A tryptophan on a β-strand marks the binding site on the putative DLP12 prophage antitermination protein Q from Morganellaceae, the target of an 85-residue minibinder. Structures and outcomes here are computed, not measured, and reflect how each variant's predicted interface is rated.

Target sequence: MYRDMQKILSHWGGWVVQGRVNIGWKSVSAGFENAVTYTSNNKLSCSDDDGMVIDGCVAKLRNVGMSQECDFIEDHYVKGISKRAIGRSSKLSESEVRKRMLLAESFILGCLEVLNKNS

Starting binder: NESEEEEEEFQVKLPGGISAIININIKKARVDIEIKSPLNPELLKAIISRIEEFIRKNRDKLSKKMLRNLYIALRFLDRELSKLQ

A model of the two together, with the target as the first chain:
Amino acid sequence: MYRDMQKILSHWGGWVVQGRVNIGWKSVSAGFENAVTYTSNNKLSCSDDDGMVIDGCVAKLRNVGMSQECDFIEDHYVKGISKRAIGRSSKLSESEVRKRMLLAESFILGCLEVLNKNS
Amino acid sequence: NESEEEEEEFQVKLPGGISAIININIKKARVDIEIKSPLNPELLKAIISRIEEFIRKNRDKLSKKMLRNLYIALRFLDRELSKLQ
């Protein structure tokens, strides 16, 4: 199940940017990278209908007090930031980031399952 | 319709010169933001303001896809700003 959610969110992340939103830095200091990076190598996407449904489910994380976890989901799947780098910027271990992301992924899955039953 | 080929470049200047370049192609629904200096709140606010101004002035010319991509850019810029504050 979680492998399916990682695939779904990777396709959603590709859909979010579709190679059309690019935000990059040119830093004179080589030690920092915090760019919004869309994954142009992610050639997989999803339909606009699917993307909008998934995006809505991701956004519901903020409605239930999981705003930081929502940030992690977007950082990883849309911006392509590693979980280790997310941990450094959030002052959390990589293990804690993985745990919180798994909780968020499970929440999103639940939202998607409810929508499938109601449609 | 005829505006779909329009591409506009905006320079964001802070003391010390050009700190970012924003390129928006309405026809291709592309947003490219090139940040030329270290990230800081003043720079992010300036970029956000410039994009918001573009949306306000061009609303009638923007396709759904162009508007979506502009709001995606704003969402991620807002998040970076929040991290620095």
């Amino acid at each position: 199940m979680y492998r399916d959610m990682q695939k779904i969110l990777s396709h959603w992340g590709g859909w979010v940017v579709q190679g059309r939103v690019n935000i990059g830095w040119k830093s004179v200091s080589a030690g920092f990278e915090n760019a919004v990076t869309y994954t142009s190598n992610n050639k997989l996407s999803c339909s606009d209908d699917d993307g909008m449904v998934i995006d809505g489910c991701v956004a519901k994380l903020r409605n239930v007090g999981m705003s930081q976890e929502c940030d992690f989901i977007e950082d990883h799947y849309v911006k392509g930031i590693s979980k280790r780098a997310i941990g450094r910027s959030s002052k959390l271990s990589e293990s804690e980031v993985r745990k919180r992301m798994l909780l968020a992924e499970s929440f999103i899955l639940g939202c998607l399952e409810v929508l499938n039953k109601n449609s | 319709n005829e505006s779909e080929e329009e591409e506009e470049e905006f320079q964001v200047k802070l003391p010390g010169g050009i700190s970012a370049i924003i390129n928006i192609n309405i026809k291709k629904a592309r947003v490219d933001i090139e940040i030329k200096s270290p990230l800081n709140p003043e720079l992010l606010k300036a970029i956000i303001s410039r994009i918001e101004e573009f949306i306000r002035k061009n609303r009638d010319k923007l396709s759904k896809k162009m508007l979506r991509n502009l709001y995606i850019a704003l969402r991620f810029l807002d998040r970076e700003l929040s991290k620095l504050q």

The binder's third strand pairs with the target strand through backbone hydrogen bonds from V31, I33 and I35, while I35 and L39 rest against that tryptophan, W25. The binder's second helix sets I72, F76 and L77 against a largely nonpolar surface, and R75 and R79 against acidic target residues. Each round modifies the best design so far, called the reference, which is initially the starting binder.

Round 1 tests I33H/I72F, which underperforms the reference in silico. The two isoleucines contact target I23 and V21, respectively, and the variant has no reliably predicted binding geometry. A polar imidazole and a larger ring may fit this aliphatic patch poorly.

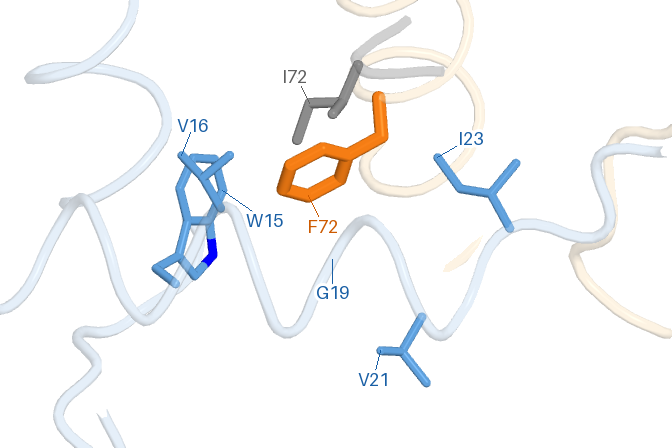
I72F near target V16, V21 and I23, with the old side chain gray, the new one orange and target residues blue. These views use one predicted model apiece and draw its polar contacts as dashes; a bond that most other predictions lack is treated as absent in the text.

In round 2, D32I/F76I also underperforms. Binder D32 only grazes target N22, whereas F76 lies against target V36, E74 and V78. The variant cannot be placed with confidence, so neither the lost charge nor the lost ring can be singled out.

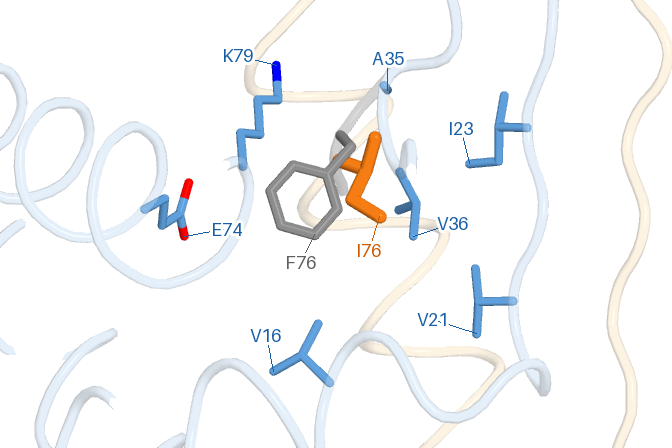
F76I with target I23, V36 and E74.

R68L/L77K, in round 3, underperforms by a wide margin. Binder R68 has no consistent partner, but L77 contacts target I23. The new geometry is uncertain, although placing a charged lysine against that hydrophobic side chain is a plausible cost.

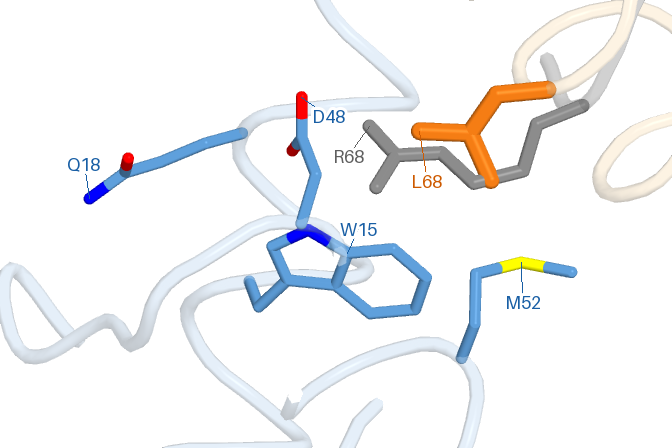
R68L beside target W15, D48 and M52.

Round 4 introduces I35F/R79K and underperforms. Binder I35 sits against target W25, and R79 forms salt bridges with target D71, E74 and D75. No dependable complex emerges. Lysine may span several carboxylates less well than arginine, or phenylalanine may crowd the tryptophan.

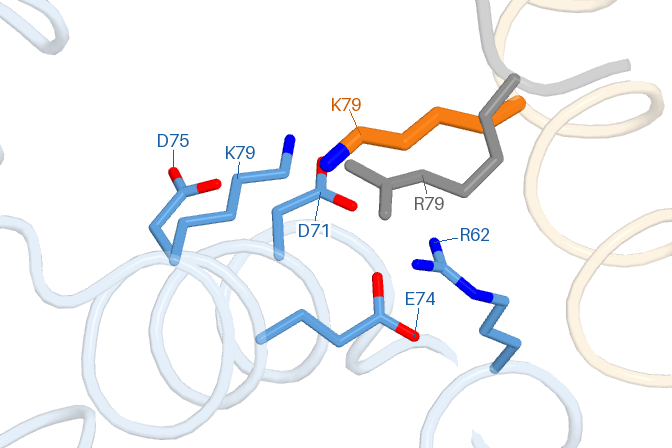
R79K among target D71, E74 and D75.

With R75K/F76N, round 5 underperforms heavily in silico. Binder R75 bridges target D55 and E74, next to the nonpolar contacts of F76. The variant's placement is unresolved, but a shorter cation and a small amide could weaken both kinds of interaction.

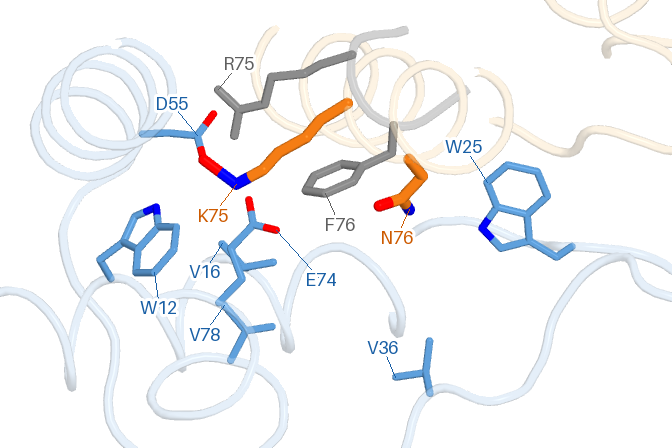
R75K/F76N with target V36, D55, E74 and V78.

The round 6 variant, F76Y/E80S, underperforms. It adds a hydroxyl to the ring that meets target V36 and V78, and removes the carboxylate paired with target K79. Either could be unfavorable, and the modelled complex is too uncertain to distinguish them.

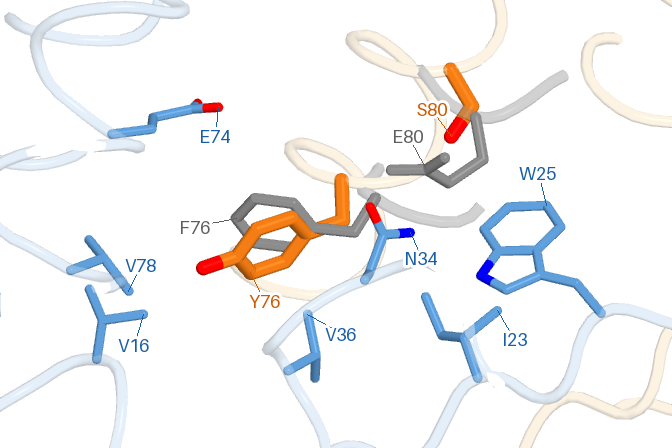
F76Y/E80S near target W25, V36 and V78.

Round 7 combines R68F/R79N, which underperforms the reference. Of the two arginines, only R79 has steady contacts. Although the new contacts cannot be assigned, a short, neutral asparagine would be unable to replace its salt bridges to target D71, E74 and D75.

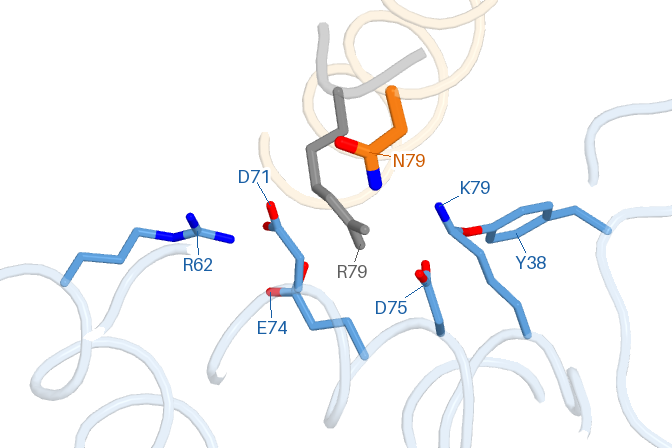
R79N with target R62, D71, E74 and D75.

In round 8, V31W/R79Y underperforms severely. The backbone of binder V31 bonds to target R20 and N22, and a bulky indole might disturb that pairing, while tyrosine removes the charge facing the acidic cluster. The prediction offers no trustworthy arrangement to check either idea.

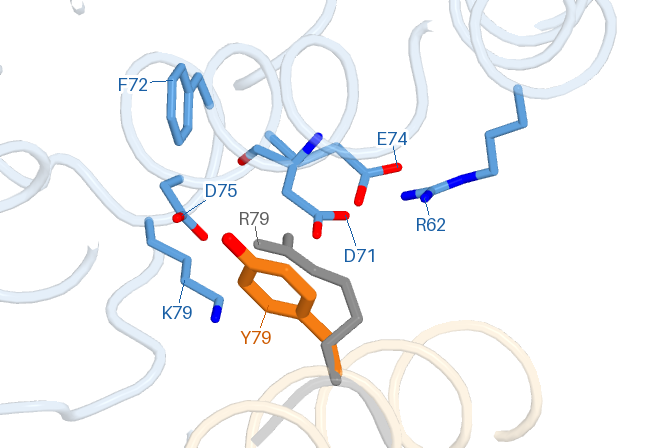
R79Y superimposed on the earlier design's pose, near target D71, E74 and D75.

D32H/A73V follows in round 9 and underperforms by a large margin. Binder D32 makes only marginal contact with target N22, as does A73 with target V21 and I23. These light contacts do not explain the loss, and the variant has no well-defined pose.

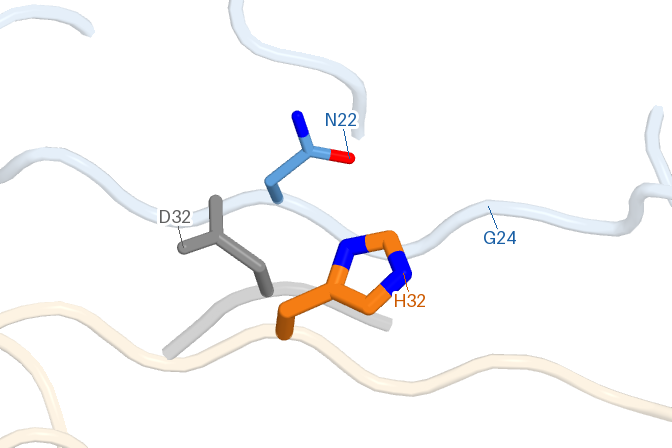
D32H beside target N22 and G24.

Round 10, R68M/R75M, underperforms in silico. Binder R68 has no stable contact to lose, but methionine cannot keep the salt bridges from R75 to target D55 and E74. That is a possible cause, though the variant's position on the target remains unclear.

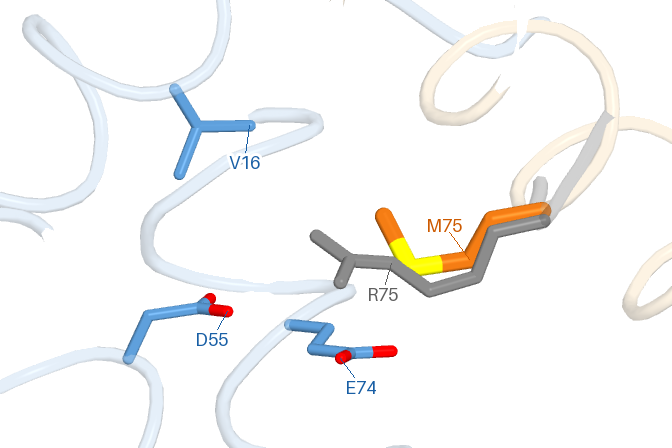
R75M overlaid on the earlier design's pose, with target V16, D55 and E74.

Round 11 tests R68K/F76I, which outperforms the starting binder by a wide margin in silico and becomes the reference. Unlike the arginine, K68 lies against target W15 and hydrogen-bonds to its backbone. I76 keeps the contact with target V36 and exchanges E74 and V78 for I23. Elsewhere, binder K64 gains a salt bridge to target D49, and N69 reaches target G19 and the R20 backbone. Target K79 loses both its salt bridge with binder E80 and its like-charge approach to binder K83.

These scattered changes suggest that the helix settles differently. Because F76I also appears in the unfavorable round 2, the partner substitution evidently matters: R68K may help, D32I may harm, or both.

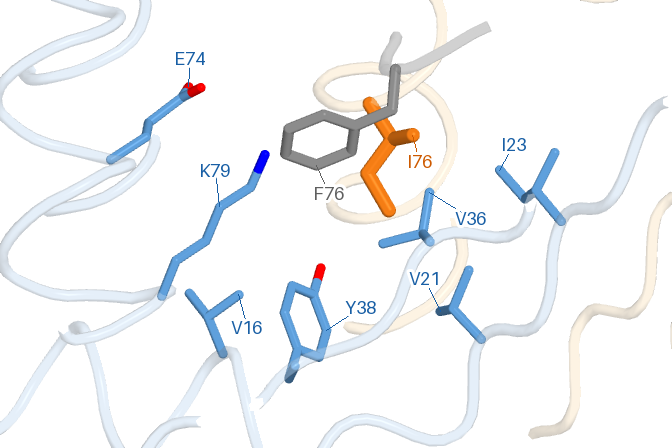
F76I among target V21, I23 and V36.

In round 12, R30E/D78A outperforms the new reference, and both substitutions are carried forward. E30 preserves the contact with target R20 and adds a salt bridge, while position 78 only brushes target R62 before and after. Binder K68 also gains contact with target M52. The charge reversal is an appealing explanation, but no variant separates it from D78A.

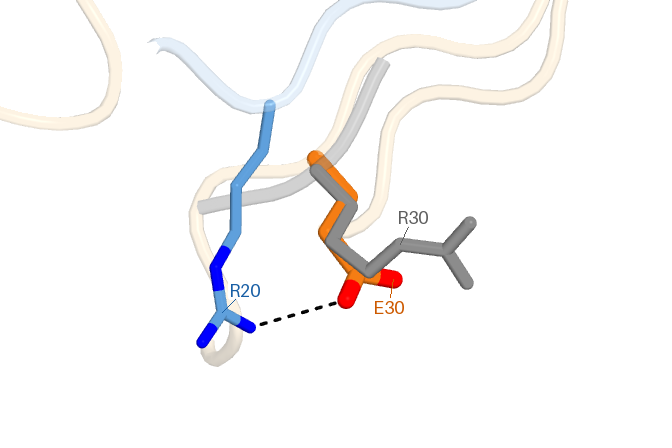
R30E next to target R20.

L39Q/K65R, in round 13, roughly matches the reference and is not retained. Glutamine lies against target W25 as leucine does, suggesting that this loop position tolerates polarity. R65 gives up the lysine's salt bridge with target D48 and approaches the like-charged target R20. The contacts do not show why this carries no evident net cost.

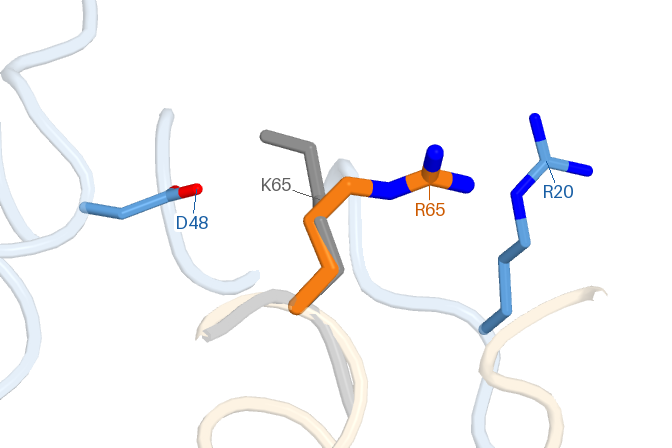
K65R with target R20 and D48.

Round 14 introduces D32N/R75Y, which underperforms sharply. Binder D32 scarcely meets target N22, whereas R75 pairs with target D55 and E74. No reliable complex is predicted, and a neutral ring probably suits those two carboxylates poorly.

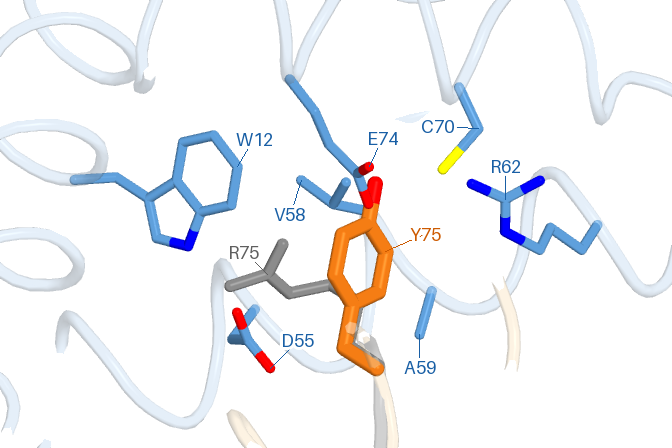
R75Y placed on the earlier design's pose, near target D55, R62 and E74.

The round 15 pair, K68L/E80L, underperforms greatly in silico. In the reference, K68 engages target W15 and M52, and E80 rests on target W25. The variant's contacts are undetermined, but leucine's side chain cannot donate the hydrogen bond to the W15 backbone, which may account for part of the loss.

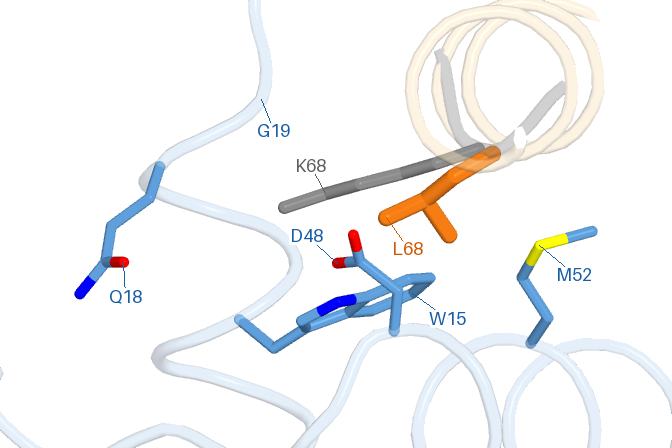
K68L superimposed on the earlier design's pose, with target W15, D48 and M52.

In round 16, D32Q/N69Y underperforms by a wide margin. Q32 still only skims target N22. Y69 retains contact with target G19, R20 and V21 but loses the asparagine's hydrogen bond to the R20 backbone. Binder K65 also parts from target D48, and K68 from target M52, so the larger ring may displace this end of the helix.

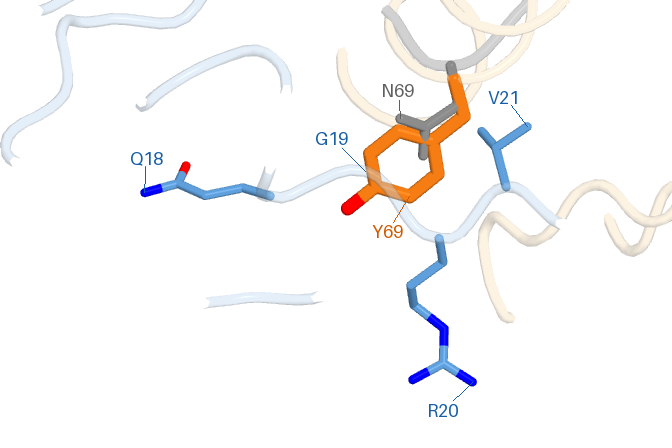
N69Y beside target G19, R20 and V21.

The best design overall is the round 12 variant, which carries R30E/R68K/F76I/D78A. It far outperforms the starting binder in silico, and its interface is predicted with confidence.

Final binder: NESEEEEEEFQVKLPGGISAIININIKKAEVDIEIKSPLNPELLKAIISRIEEFIRKNRDKLSKKMLKNLYIALRILARELSKLQ

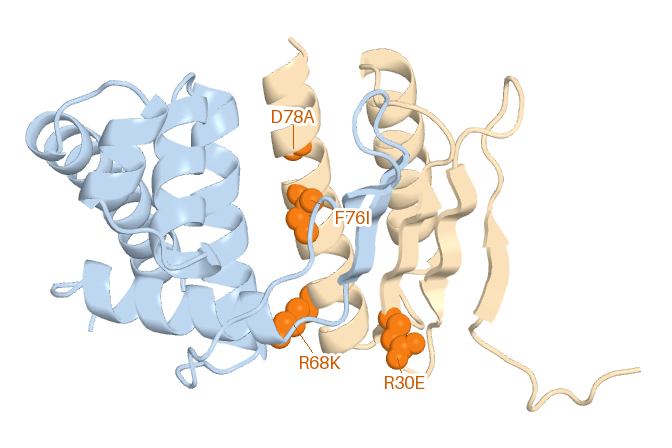
The final complex, with the target pale blue, the binder pale orange and side chains that differ from the start as orange spheres.

The predictions favor a binder that pairs one strand with the target and lays a helix alongside it. Binder V31, I33 and I35 supply backbone hydrogen bonds to target R20, N22, G24 and K26. Aliphatic side chains at binder positions 33, 35, 72, 76 and 77 cover target V16, V21, I23, W25 and V36. Two polar side chains, K68 and N69, bond to the target backbone at W15 and R20. Complementary charges surround this core: binder R75 and R79 face target D55, D71, E74 and D75, binder E30 faces target R20, and binder K64 and K65 face target D49 and D48. Positions 39 and 65 appear to allow some variation.

The predictions disfavor replacing R75 or R79, even with lysine, as well as aromatic rings at binder positions 31, 33, 35, 69 and 72, polar groups at 76 and 77, and hydrophobic residues at 68. Every variant that replaces binder D32 also underperforms, despite its minimal contact. Because all substitutions are tested in pairs, each of these single-position preferences remains an inference.